Substitutions in a nanobody against a 2Fe-2S ferredoxin-type protein

The target was a 2Fe-2S ferredoxin-type domain-containing protein from Chlamydiota, and the sequence used may represent just one domain of it.

Target sequence: MVKIKFHQAQKELNVSSGSEFLDIPGLPIQFGCKHGTCGTCSIRILCGMENLTKISPREGQTLKQKDLDPTHRLACQCAINGPVEIF

The binder was a nanobody of 119 residues, with three hypervariable loops, CDR1 to CDR3, set on a framework.

Starting nanobody: QVQLVESGGGLVQPGGSLRLSCAASGFTLNDYYNYWVRQAPGKGPEWLSHMSAKSGTIKYTDSVKGRFTISRDNAKNTLYLQMNSLKPDDTAVYYCVAASAKYNSPPYWGQGTQVTVSS

Predicted complex (target, then binder):
């Protein structure tokens, strides 16, 4: 089990390692296209960036196009393999 | 070894000014996104400002626009935050953060410097 902590929403969850954010119920995250192109699911990572799936070139391109700095990820493109804290 | 060290915090009256410094060692600040983040007691972190790697494009959160100015001295490898027109609500620990322009890299954090604005 790995912990996900949301600082702004003041919420914590424990999930199985390897869980995809799209499959975790009750996250305080708004999803849109779910394909890493719209940017609606952007989240800012406080710590634990290394515990998320590696960023693909498509996700990276979308973050750049949406002017999101490198502390961000697209949640719909992420699975969690260790503790992560999110704003 | 990578290190960020903040300084310049302290006690100041409302309406006053402070300049925070963040000295970096072990890496070049200009190759990284540089941020100021603050955390007040009992609140979540608030990302105040950043300066992008290389180009130095600057962004501020609305609560500090017009009062705070981020700058970087590449020769000294030091990031600054000039804080003017300080309010009691600005009381917090202020952190310097550096994030790689390559995504998926963990950011570096300083230990923070306390700023207290007391009426």
């Amino acid at each position: 089990m790995v912990k996900i902590k949301f600082h702004q929403a003041q919420k914590e969850l424990n999930v199985s390692s390897g869980s995809e954010f799209l499959d975790i119920p009750g996250l305080p995250i708004q999803f849109g296209c779910k394909h890493g192109t719209c940017g609606t699911c952007s989240i800012r990572i406080l710590c634990g960036m290394e515990n998320l799936t590696k960023i693909s070139p498509r996700e990276g391109q979308t973050l750049k196009q949406k002017d999101l700095d490198p502390t961000h990820r697209l949640a719909c493109q992420c699975a969690i393999n260790g503790p992560v804290e999110i704003f | 070894q990578v290190q960020l060290v903040e300084s310049g915090g302290g006690l100041v009256q409302p309406g006053g000014s402070l300049r925070l410094s963040c000295a970096a060692s072990g890496f070049t600040l200009n190759d990284y996104y540089n941020y100021w983040v603050r955390q007040a007691p009992g609140k979540g972190p608030e990302w105040l400002s950043h300066m992008s790697a290389k180009s130095g494009t600057i962004k501020y959160t609305d609560s500090v626009k017009g009062r705070f100015t981020i700058s970087r001295d590449n020769a000294k490898n030091t990031l600054y935050l000039q804080m003017n027109s300080l309010k009691p609500d600005d009381t917090a620990v202020y952190y310097c953060v550096a994030a790689s322009a390559k995504y998926n890299s963990p950011p570096y954090w300083g230990q923070g410097t306390q700023v207290t604005v007391s009426s």

With each chain numbered sequentially, rather than by an antibody scheme, the site on the target took in Met49, Glu50, Leu63 and Lys64 in helices, and Arg44, Ile45, Leu46 and His72 in strands. Loops supplied His7, Ile55, Phe87 and the stretch Asp67, Leu68, Asp69, Pro70 and Thr71.

Every structure and binding outcome here came from computation, and none from measurement. Each trial made one substitution in the running best and was judged against it. The first running best was the starting nanobody, which could not be placed on the target with confidence.

Trial 1. Changing alanine 101 to threonine, in CDR3, gave a nanobody predicted to bind more weakly. Threonine added a hydroxyl and a branch close to the backbone, but neither version had a reliable pose, so no contact could account for the decline. The alanine stayed.

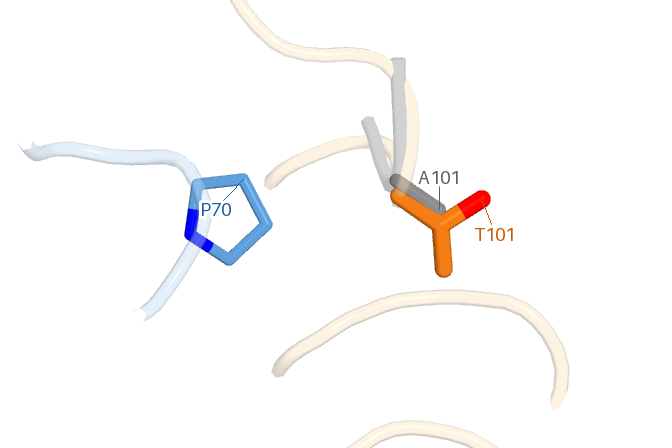
Alanine 101 to threonine near the target's Pro70, with the old side chain gray, the new one orange and target residues blue, as in all the close-ups. These views use one predicted model apiece and draw its polar contacts as dashes; a bond that most other predictions lack is treated as absent in the text.

Trial 2. With proline 106 changed to valine, also in CDR3, the nanobody was predicted to bind about as well as before. Removing the proline ring should have loosened the backbone, yet the position on the target remained uncertain. The starting design was still the running best.

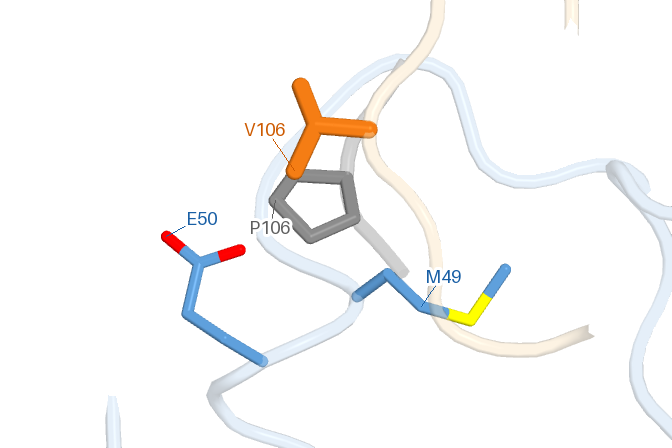
Proline 106 to valine, with the target's Met49 and Glu50.

Trial 3. Tyrosine 35 to arginine, in CDR1, was predicted to weaken binding. An aromatic ring gave way to a flexible, positively charged chain. With no trustworthy pose on either side of the comparison, there were no contacts to interpret, and the tyrosine was retained.

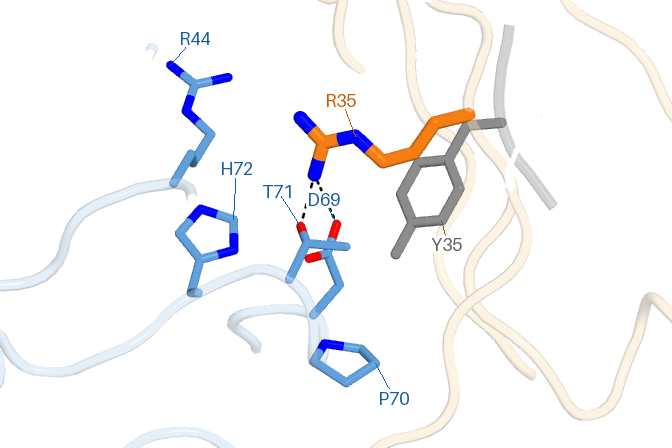
Tyrosine 35 to arginine, with the target's Arg44 and Asp69 through His72.

Trial 4. After tyrosine 33 was changed to tryptophan, in CDR1, the nanobody was predicted to bind more tightly. A confident pose appeared, in which Trp33 rested against the target's Asp69 and Pro70. Proline rings stack well on aromatic faces, and the broader indole probably gave this target loop a better surface to settle on. This variant became the running best.

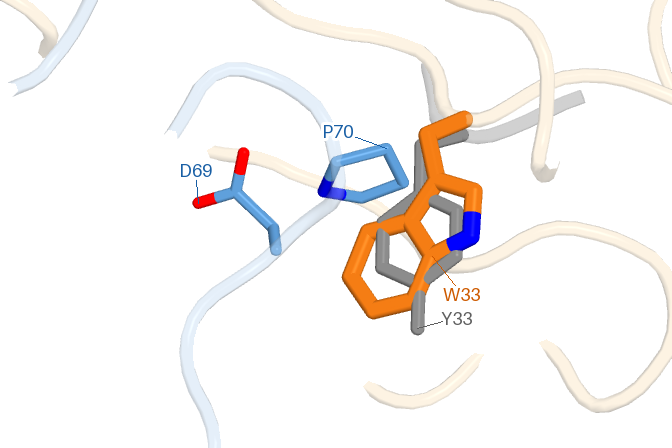
Tyrosine 33 to tryptophan, with the target's Asp69 and Pro70.

Trial 5. Serine 105 to methionine, in CDR3, led to weaker predicted binding. The serine had only grazed the target's Met49, and with methionine the nanobody no longer had a dependable pose. So slight a contact explained little, though a long hydrophobic chain may have disturbed the shape of CDR3. The substitution was dropped.

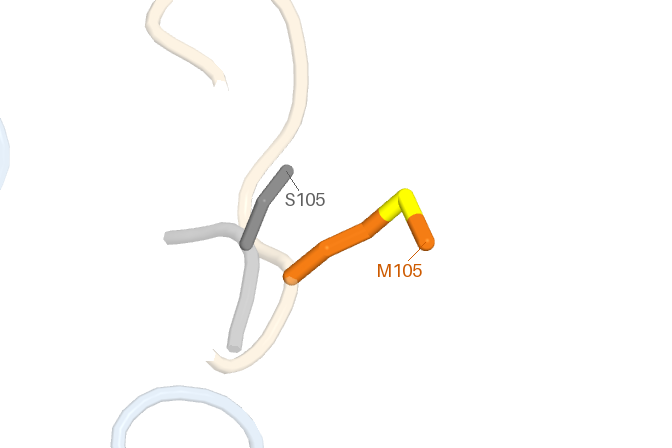
Serine 105 to methionine, with no target residue near enough to be drawn.

Trial 6. The variant with tyrosine 35 changed to aspartate was predicted to bind far more weakly. In the running best, this CDR1 tyrosine made a hydrogen bond to the target's Asp69 and packed against both Asp69 and Thr71. With aspartate, the pose became uncertain. The likely reasons were the loss of the ring and a negative charge facing another carboxylate. Tyr35 was kept.

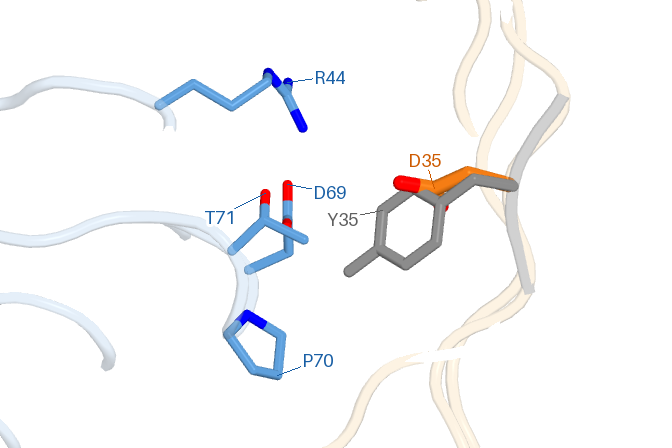
Tyrosine 35 to aspartate, with the variant laid onto the earlier design's pose beside the target's Arg44, Asp69, Pro70 and Thr71.

Trial 7. Changing tyrosine 35 to lysine produced a nanobody predicted to bind much more weakly. Lysine could in principle have paired with the target's Asp69, but no reliable pose emerged. Since both charges had fared badly, what mattered was probably the tyrosine's rigid ring, lying against Asp69 and Thr71 while holding a hydroxyl in place. The running best stood.

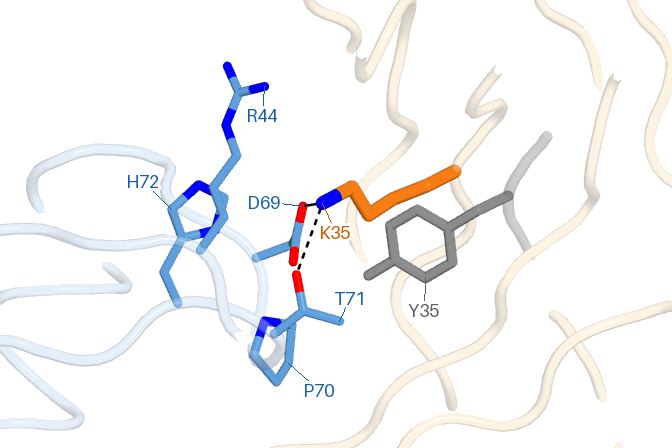
Tyrosine 35 to lysine, with the target's Arg44 and Asp69 through His72.

Trial 8. Asparagine 104 to glycine, in CDR3, was predicted to tighten binding. The asparagine had hydrogen-bonded to the target's backbone at Met49 and Ile55 and packed on its Lys54, whereas glycine merely brushed Met49 and Ile55. Next door, however, the nanobody's Tyr103 gained packing against the target's Lys64. Removing a side chain may have given the loop the room or flexibility to seat that tyrosine better, outweighing the lost hydrogen bonds. Gly104 joined Trp33 in the running best.

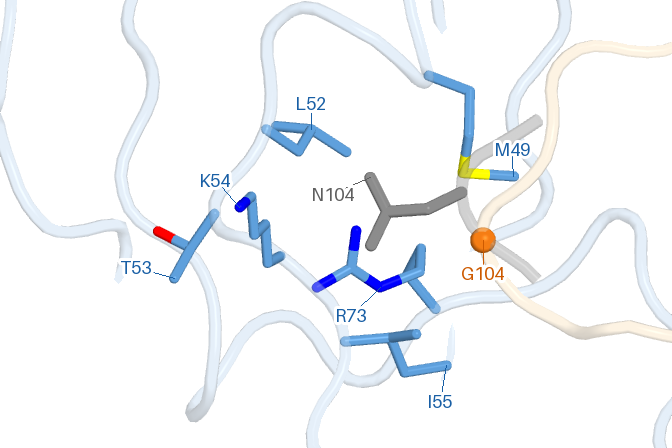
Asparagine 104 to glycine, with the target's Met49, Leu52 through Ile55, and Arg73.

Trial 9. Tyrosine 35 to arginine, now alongside Trp33 and Gly104, was predicted to weaken binding greatly. This time there was a defined interface to lose: the tyrosine's hydrogen bond to the target's Asp69 and its packing on Asp69 and Thr71 gave way to an uncertain pose. Arginine's flat, hydrogen-bonding tip was apparently no replacement for the phenol ring, and it was not adopted.

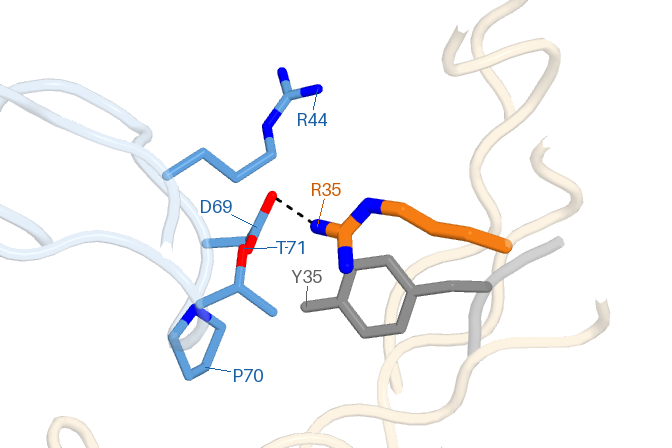
Tyrosine 35 to arginine, with the target's Arg44, Asp69, Pro70 and Thr71.

Trial 10. With serine 100 changed to aspartate, in CDR3, the nanobody was predicted to bind more weakly. Both residues made only glancing contact with the target's Pro70, and the nanobody's framework Trp47 even gained packing on the target's Leu46. The contacts therefore did not explain the result. A larger, charged group may have fitted poorly within the loop, and the serine remained.

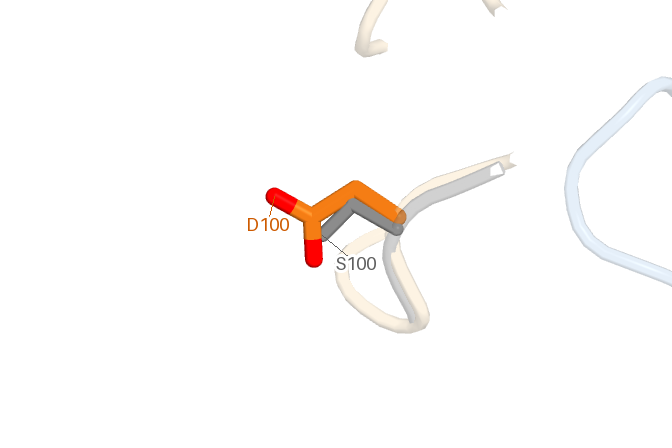
Serine 100 to aspartate, with no target residue close enough to appear.

Trial 11. Tyrosine 103 to valine, in CDR3, brought a large drop in predicted binding. The tyrosine had packed among the target's Leu63, Lys64, Asp69 and Pro70 and hydrogen-bonded to the backbone of Leu68. The variant took a different pose, with valine packing on the target's Glu50 and making a backbone hydrogen bond to it. A short, branched side chain presumably could not fill the tyrosine's place, which suggested that Tyr103 anchored the pose. It was retained.

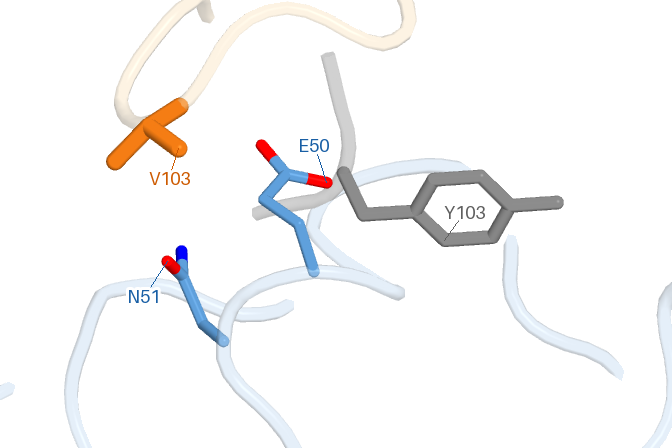
Tyrosine 103 to valine, with the old binder laid onto the new pose near the target's Glu50 and Asn51.

Trial 12. When tyrosine 35 was changed to lysine, this time with Gly104 present, the nanobody was predicted to bind far more weakly. The tyrosine's contacts with the target's Asp69 and Thr71 went, and so did any confidence in the pose. The glycine in CDR3 had evidently not made this CDR1 ring dispensable. The running best was unchanged.

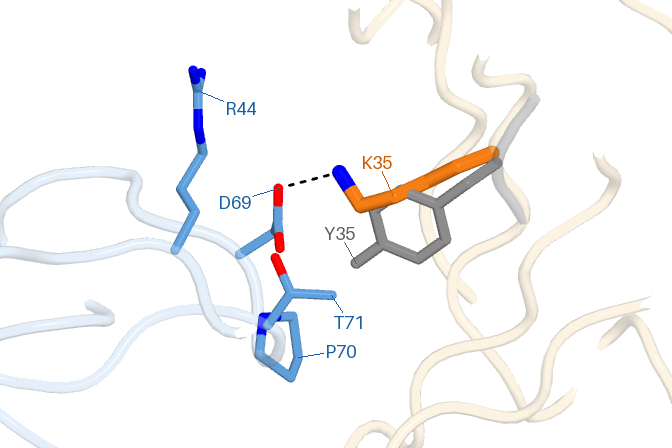
Tyrosine 35 to lysine, with the target's Arg44, Asp69, Pro70 and Thr71.

Trial 13. Glycine 104 to tryptophan was predicted to make binding much weaker. Where glycine had scarcely met the target's Met49 and Ile55, the indole packed against Ile55, Leu63 and Pro70, and the nanobody's Tyr103 lost its contact with the target's Lys64. Leu63 and Pro70 were also partners of that tyrosine, so the tryptophan probably crowded its neighbor. As with asparagine, more contact at position 104 went with poorer predicted binding, and glycine was kept.

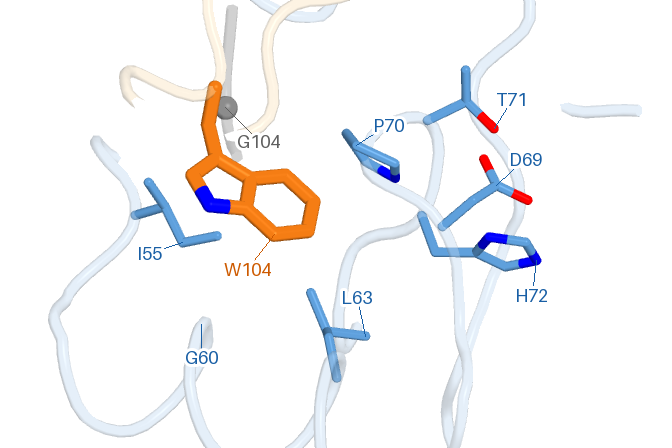
Glycine 104 to tryptophan, with the target's Ile55, Gly60, Leu63 and Asp69 through His72.

Trial 14. Changing tyrosine 103 to histidine gave a variant predicted to bind far more weakly. Histidine preserved the packing on the target's Leu63, Asp69 and Pro70 and the hydrogen bond to the Leu68 backbone. It also touched Ile55 and hydrogen-bonded to the Asp69 backbone, but no longer reached Lys64. These contacts hardly explained so large a decline, though a smaller, more polar ring may have filled the space less well. The tyrosine stayed.

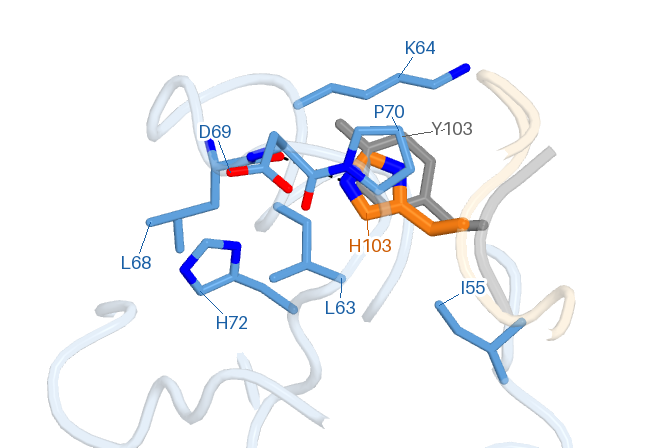
Tyrosine 103 to histidine, with the target's Ile55, Leu63, Lys64, Leu68, Asp69, Pro70 and His72.

Trial 15. For tyrosine 103 to leucine, the prediction was much weaker binding. Leucine packed on the target's Ile55, Gly60, Leu63 and Pro70, but gave up the packing on Lys64 and Asp69 and could not make the hydrogen bond to the Leu68 backbone. Hydrophobic bulk alone seemed insufficient without the tyrosine's reach and polar tip, and the substitution was set aside.

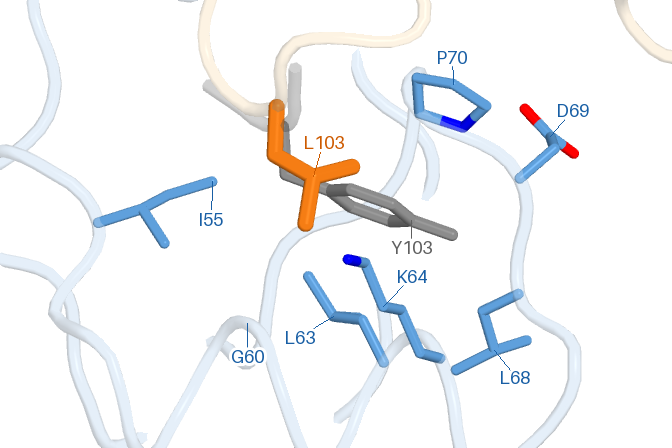
Tyrosine 103 to leucine, with the target's Ile55, Gly60, Leu63, Lys64, Leu68, Asp69 and Pro70.

Trial 16. Tyrosine 103 to threonine was predicted to weaken binding sharply. The pose shifted, and threonine lay against the target's Asn51, away from all the tyrosine's former partners. The nanobody's Tyr35 also lost its hydrogen bond and packing with the target's Asp69. A hydroxyl on so short a side chain apparently could not hold CDR3 in place, and the disturbance spread to CDR1. The running best kept Tyr103.

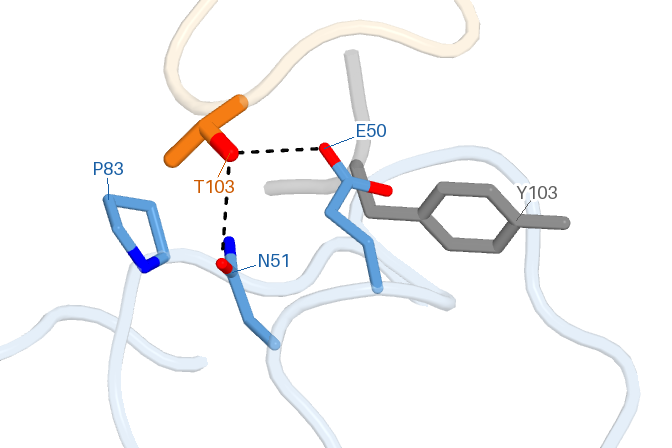
Tyrosine 103 to threonine, with the old binder laid onto the new pose near the target's Glu50, Asn51 and Pro83.

Trial 17. With proline 107 changed to isoleucine, in CDR3, the nanobody was predicted to bind more tightly. The proline had made no consistent contact, whereas isoleucine packed on the target's Ile45 and Thr71. The framework also rearranged its contacts with the target's Leu46: the nanobody's Trp47 gained packing there and Trp109 hydrogen-bonded to its backbone, while Pro45 lost touch with it. The branched hydrocarbon probably filled a gap and helped the framework settle against this strand. Ile107 entered the running best.

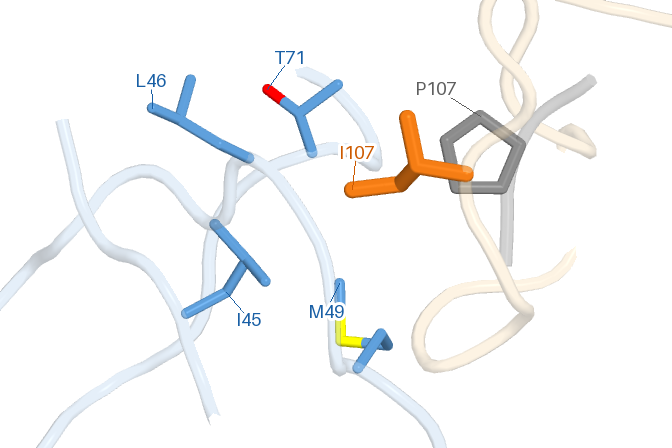
Proline 107 to isoleucine, with the target's Ile45, Leu46, Met49 and Thr71.

Trial 18. Serine 100 to threonine yielded a nanobody predicted to bind more weakly. Like serine, threonine only skimmed the target's Pro70, and the nanobody's Pro45 regained its packing on the target's Leu46. Nothing in these contacts explained the decline. Since aspartate had also done worse, the position may have had little room for anything larger than serine, which was retained.

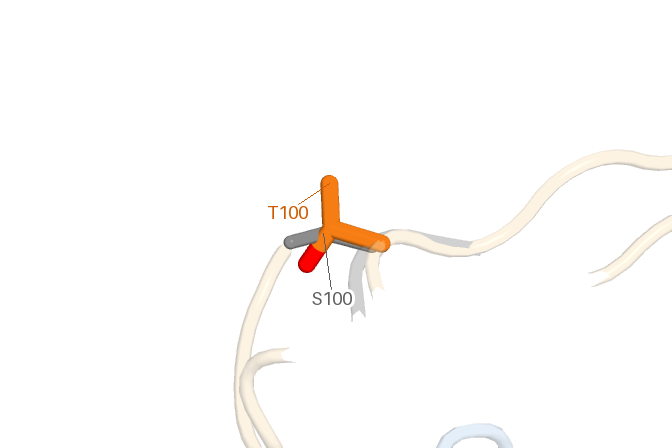
Serine 100 to threonine, with no target residue within drawing distance.

The best design overall came from trial 17 and carried tyrosine 33 to tryptophan, asparagine 104 to glycine and proline 107 to isoleucine. It was predicted to bind far more tightly than the starting nanobody, and its modelled interface was a confident one.

Final nanobody: QVQLVESGGGLVQPGGSLRLSCAASGFTLNDYWNYWVRQAPGKGPEWLSHMSAKSGTIKYTDSVKGRFTISRDNAKNTLYLQMNSLKPDDTAVYYCVAASAKYGSPIYWGQGTQVTVSS

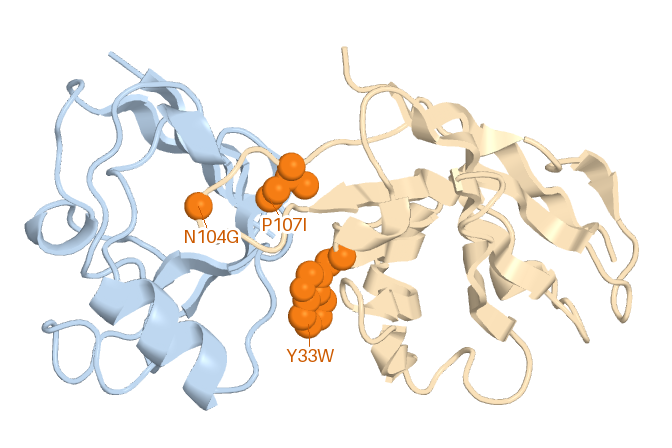
The whole final complex, with the target pale blue, the binder pale orange and the side chains that differ from the start shown as orange spheres.

What did this target want from a binder? Above all, the predictions favored aromatic side chains around its loop from Leu68 to Thr71. The nanobody's Trp33 covered the target's Asp69 and Pro70, and its Tyr35 packed on Asp69 and Thr71 while hydrogen-bonding to Asp69. Its Tyr103 reached from the same loop to the target's helical Leu63 and Lys64, with a hydrogen bond to the Leu68 backbone. Around these rings, the predictions favored glycine at nanobody position 104, the small serines at 100 and 105, and a branched hydrophobic residue, isoleucine, at 107 against the target's Ile45 and Thr71.

The framework extended the modelled interface. The nanobody's Pro45 lay on the target's His7 and Phe87, Trp47 on Arg44, Leu46, Thr71 and Phe87, and Trp109 on Leu46, with a hydrogen bond to its backbone. In CDR2, Lys59 formed a salt bridge with the target's Asp67. These nanobody positions were never varied, so their individual worth remained untested.

The predictions argued against either charge at nanobody position 35, even a positive one facing the target's Asp69, against smaller replacements for Tyr103, and against added bulk at 100, 104 or 105. Extra contacts were no guarantee of tighter predicted binding, and the favored designs were those that kept both tyrosines seated on the target's loop.